Designing a minibinder against a DUF1569 domain-containing protein

The target was a DUF1569 domain-containing protein from Planctomycetota.

Target sequence: MDRRDLLFRNLDDAVADCKMLSESGYVRNGNWSLGQICLHMRLTIDANMDGYPLWMSVGLPLRPVLRKFLLPRLLRGDSPTGLKTAGIFVPPADANDLTEIEAFAKCVDRFHSHSGRLYPHPGFGRLPKDEFEQFHAAHTSHHLSFLAPRTEDDSSN

Starting binder: QEHYSPEEARELYELVKAAAEAVLDALEREGFDKGSELFKRAKRAFKELKKTPPDSPEAAEKAMKVLESLIAFWSWGDDDDEER

A model of the two together, with the target as the first chain:
């Protein structure tokens, strides 16, 4: 089994899935641990609240076509796999699962409580806050789909 | 996969072809050239798009591959960039 079929509608469900995986244990079908995924998601969601590096503005000319043709696919869980990510979003291999789950949960709480303007996404530009939550939930679903919860059968093997 | 009307497919092709080179040039100036697998994949996808006629049945797919390769620069990737 290579991937779970996941599409969270909100970030609370994503955090709940992380906690479930931590409690059951998991099998990695992708390149990142649970802690790495949680850190990666925290970095990306924090940037939506705190700002993106200026070089990411290079994507501006593609924003209309990305919003029209790619964003709907990503929001429904139809995303590419096997792509490398930019270095500032690459999570360290030694990211601790429990520490990063807690940090991710706090990040989600901060996002929900955030009353200021969210920064335009480098590829998709401005989105309403509820659409940004759907986007972040879909992004988290993409990464968590590579982790499979361990069952008692897996443990006894 | 996404189903596109002929009008949508042409729009996707034309917009990506018009804008992607400038984005790739800007990424190169930021240091993502030559050593980055992300950059190599994006350049390759764009070269394939440029070879593809606009009325070809695979034109929209080639344009979408360019978009998919570029979104990885803004956090959507699921692997380390070994050459960054």
């Amino acid at each position: 089994m290579d991937r779970r079929d996941l599409l969270f509608r909100n970030l609370d469900d994503a955090v709940a899935d992380c906690k479930m995986l931590s409690e059951s244990g998991y099998v990695r079908n992708g390149n990142w641990s649970l802690g790495q995924i949680c850190l990666h998601m925290r970095l990306t969601i924090d940037a939506n609240m705190d700002g993106y590096p200026l070089w990411m503005s290079v994507g501006l000319p593609l924003r209309p076509v990305l919003r029209k043709f790619l964003l709907p696919r990503l929001l429904r869980g139809d995303s590419p796999t096997g792509l490398k990510t930019a270095g500032i979003f690459v999570p360290p291999a030694d990211a601790n699962d429990l520490t990063e789950i807690e940090a991710f949960a706090k990040c989600v709480d901060r996002f929900h409580s955030h009353s200021g303007r969210l920064y335009p996404h480098p590829g998709f530009g401005r989105l309403p806050k509820d659409e940004f939550e759907q986007f972040h939930a879909a992004h988290t679903s993409h990464h968590l789909s590579f982790l499979a919860p361990r069952t008692e059968d897996d443990s006894s093997n | 996969q996404e189903h596109y009307s002929p009008e949508e497919a042409r729009e996707l092709y034309e917009l990506v072809k018009a804008a992607a080179e400038a984005v790739l040039d800007a990424l190169e100036r930021e240091g993502f050239d030559k050593g980055s697998e992300l950059f190599k994949r994006a350049k390759r996808a764009f070269k394939e798009l440029k070879k593809t006629p606009p009325d070809s049945p695979e034109a929209a797919e080639k344009a979408m591959k360019v978009l998919e390769s570029l979104i990885a620069f803004w956090s959507w990737g699921d692997d380390d960039d070994e050459e960054r």

Every structure and binding outcome here was computed, and none was measured.

The first mutant, L12V+E68L+D78N, probably bound less tightly than the starting design, which remained the baseline. In the binder's third helix, L68 traded a salt bridge with target R73 for packing against target L70, P80 and L83. In the following loop, N78 kept its hydrogen bond to target H142 but lost T81, G82 and F146, while V12 still met target F69. Losing either acid may have mattered.

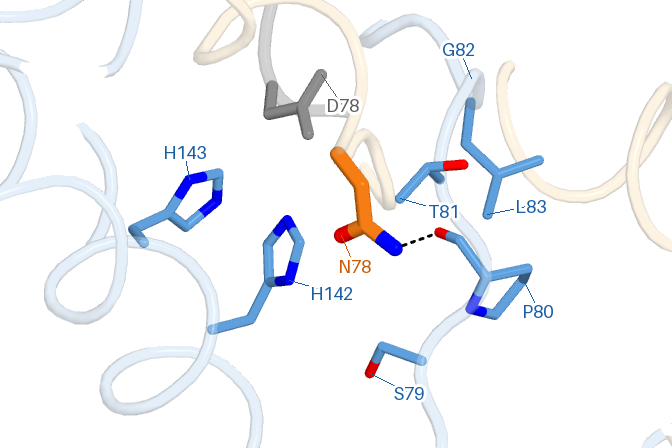
D78N near target P80, L83 and H142, with the old side chain gray, the new one orange and target residues blue. Throughout, dashed lines are the polar contacts of just the one model drawn; the text counts only contacts that most of the models share.

With L12N+A19G+L38M+D78N applied, binding was presumably reduced. This time N78 lost its hydrogen bonds to target G82 and H142 and lay against W32 and H143. In the first helix, G19 hardly reached target P61 and L62, and N12 set a polar group against target F69. M38 shifted from target A86 to T85. The recurrence of D78N cast suspicion on it without isolating it.

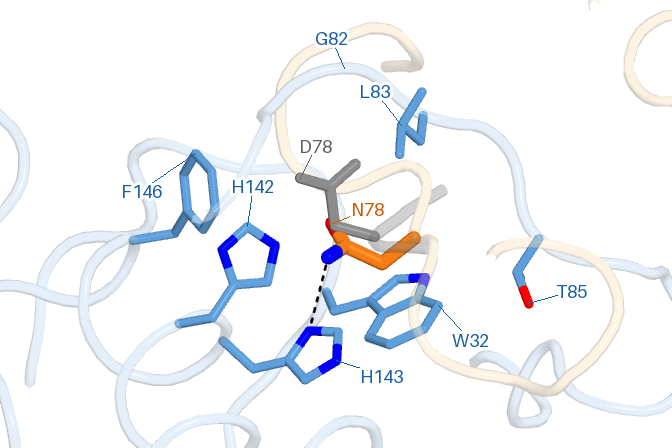
D78N among target W32, L83, H142 and H143.

Swapped into the baseline, Y4I+A26L+G77Q greatly impaired predicted binding. Near the binder's N-terminus, I4 lost the tyrosine's contact with target F69, while L26 still met target V58. Loop residue G77 had lain close to six target residues, including H40 and H143, whereas Q77 packed only against L83. That spot may have had little room for a side chain.

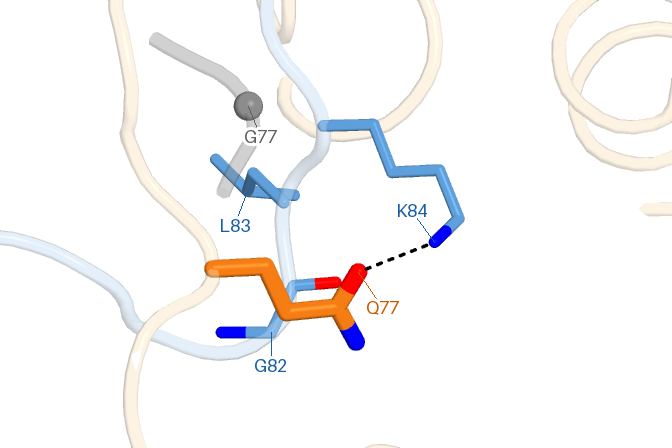
G77Q beside target G82, L83 and K84, with the old binder laid onto the new pose.

According to the model, L67F+D79E likely diminished binding by a large margin. F67, in the third helix, kept target V65 and L66 and added L70. The longer loop residue E79 preserved the salt bridge to target K84 and both backbone pairings, but lost a hydrogen bond to N31. These modest changes did not explain so large a drop.

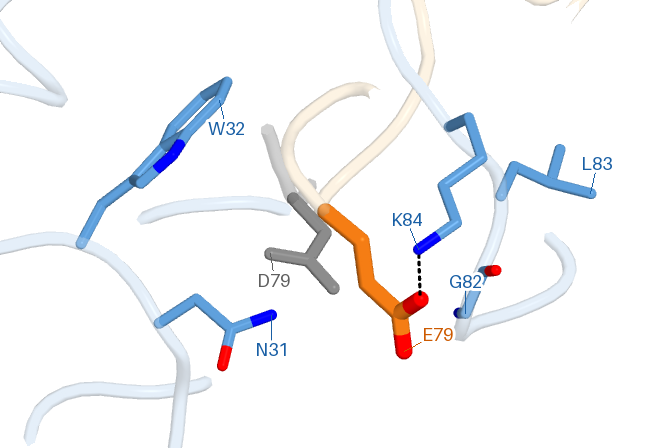
D79E near target N31, L83 and K84.

L38V+W74Y probably left the binder holding the target less tightly. At the end of the third helix, Y74 kept target M56, G59 and P122, lost G123 and hydrogen-bonded to the G59 backbone. In the second helix, V38 exchanged target A86 for T85. A hydroxyl may have been poor value in the largely nonpolar site around position 74, though the shorter valine could also have been responsible.

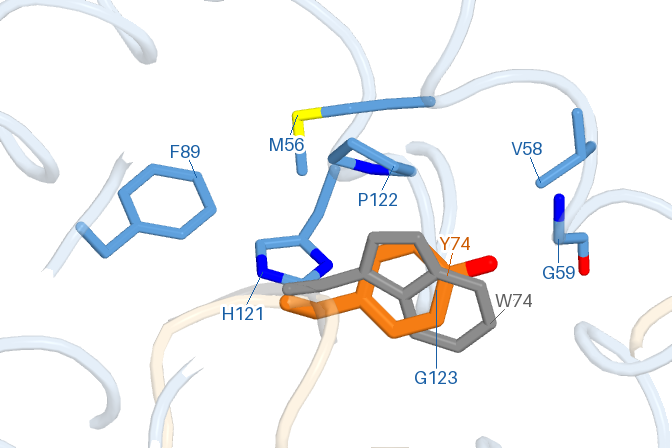
W74Y among target M56, G59, P122 and G123.

With L70F+F73I applied, binding was presumably enhanced, and this mutant became the baseline. Both positions lay in the third helix. F70 met target L62, as the leucine had. F73 had only grazed the target, but I73 packed against W55 and formed a backbone hydrogen bond with A86. Binder A72 also gained one with target T85, suggesting that the helix end had seated more closely.

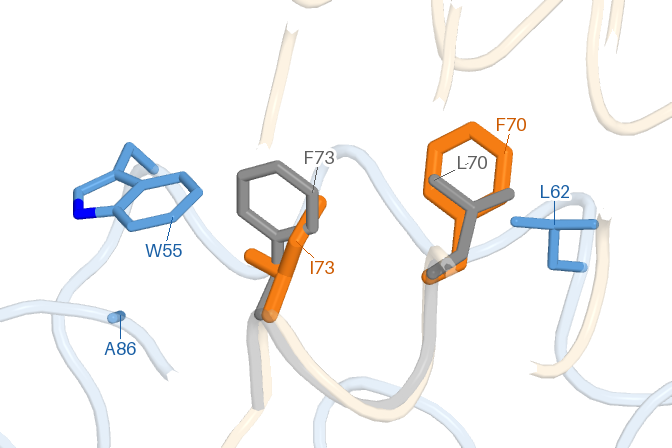
F73I and L70F with target W55, L62 and A86.

Introduced into this baseline, M64K+D81Y sharply impaired predicted binding. M64, in the third helix, had packed against target F69 and R73. The lysine lost that packing and brought a positive charge close to R73, a plausible source of repulsion. In the tail, Y81 gained target F146 and a hydrogen bond to the N29 backbone, yet these did not rescue the pair.

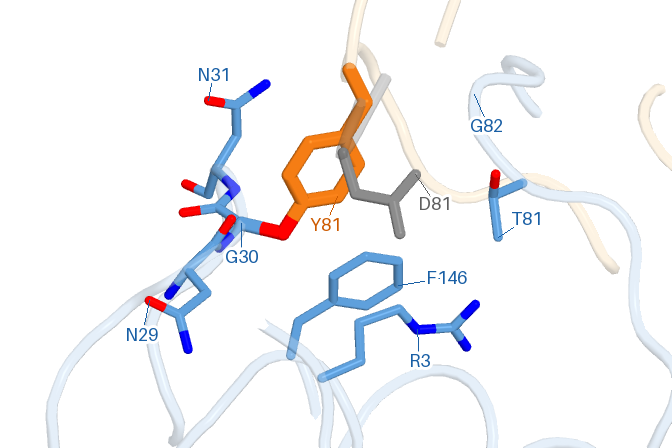
D81Y near target N29 and F146.

From what the model said, W74F+S75G+E82D likely enhanced binding, and it became the next baseline. F74 retained target M56, G59, P122 and G123, giving up only L62, so a smaller nonpolar ring seemed sufficient. G75 lost the serine's packing on target T44 and F89 but kept the backbone hydrogen bonds to H40, T85 and H139. Glycine's flexibility may have eased the turn out of the helix. D82 only brushed target N31.

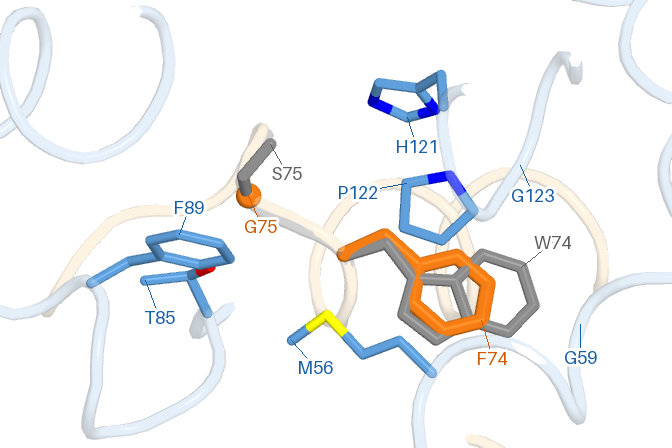
W74F and S75G with target M56, G59, T85, F89 and P122.

A19G+V23A+E30V+W76Y probably tightened binding further, and all four substitutions were carried forward. Loop residue Y76 kept target L74, F135, H139 and H142 and the hydrogen bond to S79, but lost A138 and H143. G19 and A23 largely withdrew from target P61 and L62, and V30 grazed W55. Binder F74 gained target V58, so trimming the first helix may have let its neighbors settle, though no single substitution could be credited.

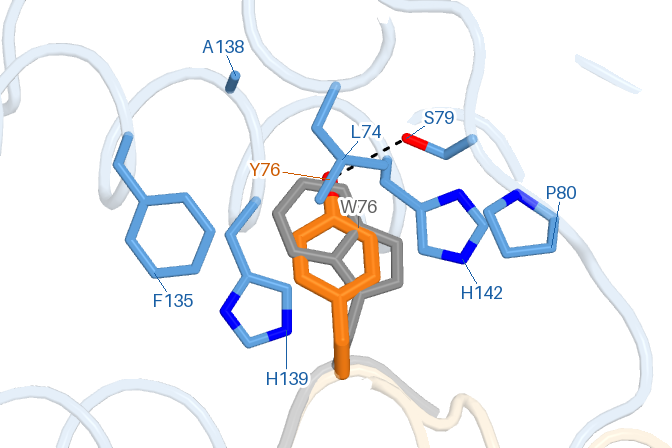
W76Y among target L74, S79, F135, H139 and H142.

With A23M+F32L+L67K+Y76N applied, binding was presumably much reduced. The model could not place this mutant reliably, leaving only the old contacts to reason from. Y76N removed the ring lying against target L74, F135 and H139, and L67K put a charge where leucine had met target V65, L66 and L70. F32L removed a ring from target W55, and A23M added bulk near P61. Any of these could have contributed.

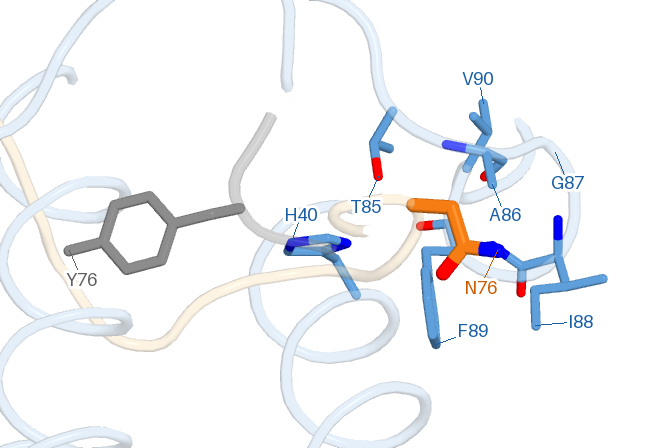
Y76N with target H40, T85, A86 and F89, with the mutant laid onto the earlier design's pose.

Swapped into the baseline, L12F+F32I+E68Y impaired predicted binding. F12 added target V65 to its contact with F69, and loop residue I32 still met target W55. Y68 packed against target L70 and P80 but gave up the salt bridge to R73. Leucine had done likewise, suggesting that extra packing at position 68 did not replace the charge pair.

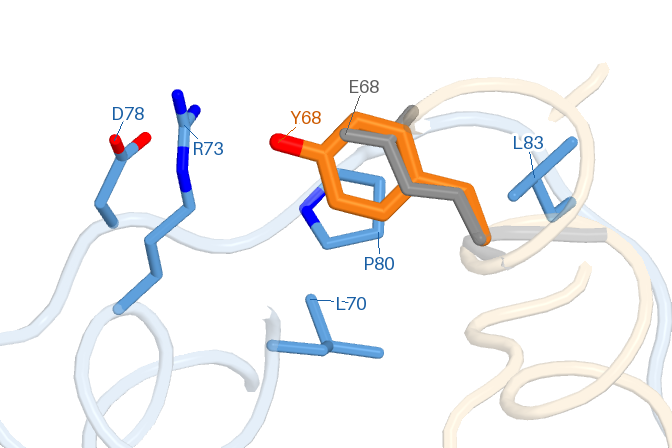
E68Y near target L70, R73 and P80.

By the model's account, L15W+D79V likely had little effect on binding, and the baseline stayed. In the first helix, W15 added target P64 to V65. By now D79 packed only against target W32, whereas V79 met N31, G82, L83 and K84 and paired with the L83 backbone. An acid therefore seemed dispensable here, although the two substitutions might have offset each other.

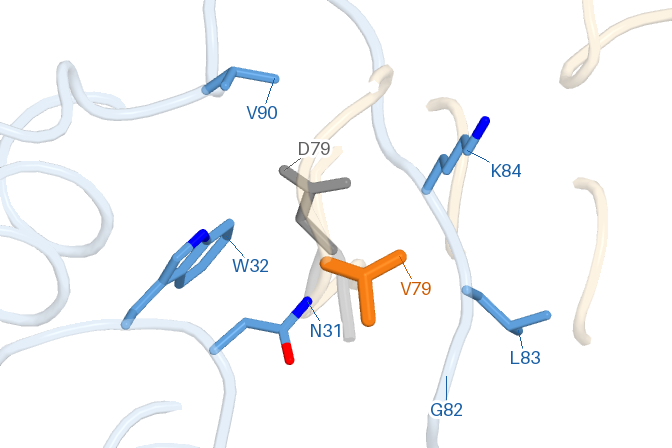
D79V among target N31, W32, L83 and K84.

Q1N+A72D+D78H probably left the binder attached less tightly. N1 remained peripheral. D72 still touched target L83, now with a charge beside that nonpolar residue, and lost its backbone hydrogen bond to T85. Binder I73 also lost its bonds to target T85 and A86. H78 kept its bond to target H142 but lost G82 and F146. Disruption of the backbone bonds offered a plausible explanation.

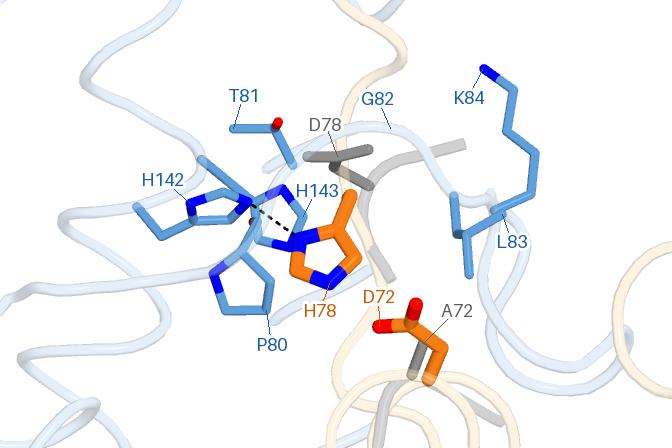
D78H and A72D near target P80, L83 and H142.

With E2M+E8G+E83D applied, binding was presumably maintained, and the baseline was kept. M2 gave up a salt bridge with target R76, G8 scarcely touched target F69, and D83 had no lasting contact. The contacts lost lay at the edge of the interface and apparently contributed little.

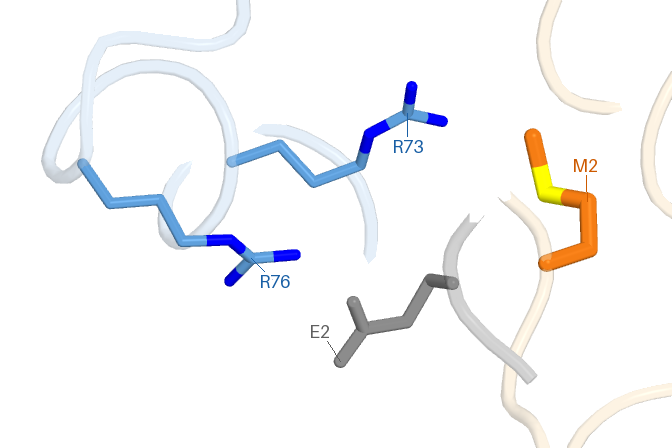
E2M near target R73 and R76.

Placed in the baseline, E11S+V16I+L27I+F74L severely impaired predicted binding. L74 kept target M56 and P122 but lost V58, G59 and G123, and the nearby backbone bonds to target T85 disappeared. Leucine may have covered this site less well than a flat ring. However, S11 also lost target F69 and a salt bridge to K68, and I27 lost target W55. I16 still met target V65.

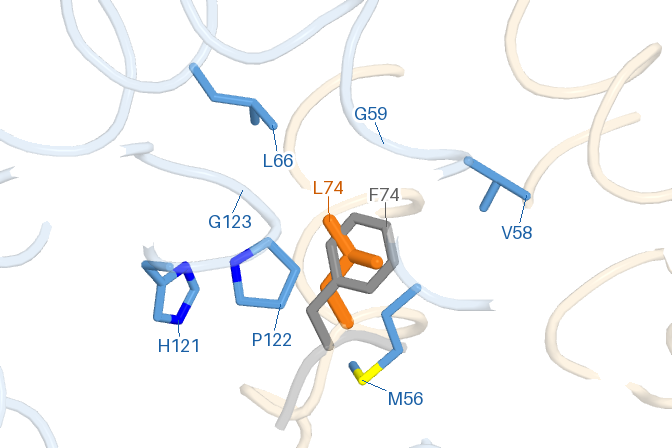
F74L among target M56, V58, G59, P122 and G123.

The best design overall carried A19G+V23A+E30V+L70F+F73I+W74F+S75G+W76Y+E82D. It was predicted to bind far better than the start, with a confidently modelled interface.

Final binder: QEHYSPEEARELYELVKAGAEAALDALERVGFDKGSELFKRAKRAFKELKKTPPDSPEAAEKAMKVLESFIAIFGYGDDDDDER

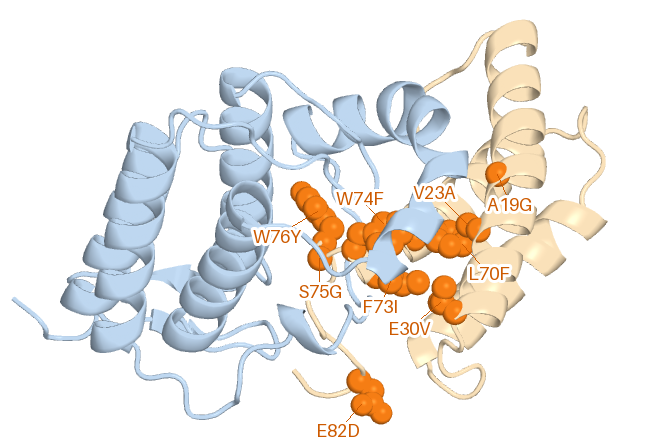
The final complex, with the target pale blue, the binder pale orange and side chains that differ from the start as orange spheres.

Because substitutions always came in groups, the preferences at single positions remained inferences. The predictions favored an interface centered on the binder's third helix and following loop. They favored nonpolar residues at binder positions 64, 67, 70 and 71 against target L62, V65, L66, F69 and L70, with E68 pairing with target R73. A72, I73 and G75 supplied backbone hydrogen bonds to target T85, A86, H40 and H139. Phenylalanine suited position 74 by target M56 and P122, and tyrosine suited 76 by target F135 and H139, followed by G77 and D78. The first helix added packing along target V58, V65 and F69, with small residues accepted at 19 and 23.

The predictions argued against lysine at binder position 64 or 67, an acid at 72, a long side chain at 77, losing the ring at 74 or 76, and replacing E68 or D78.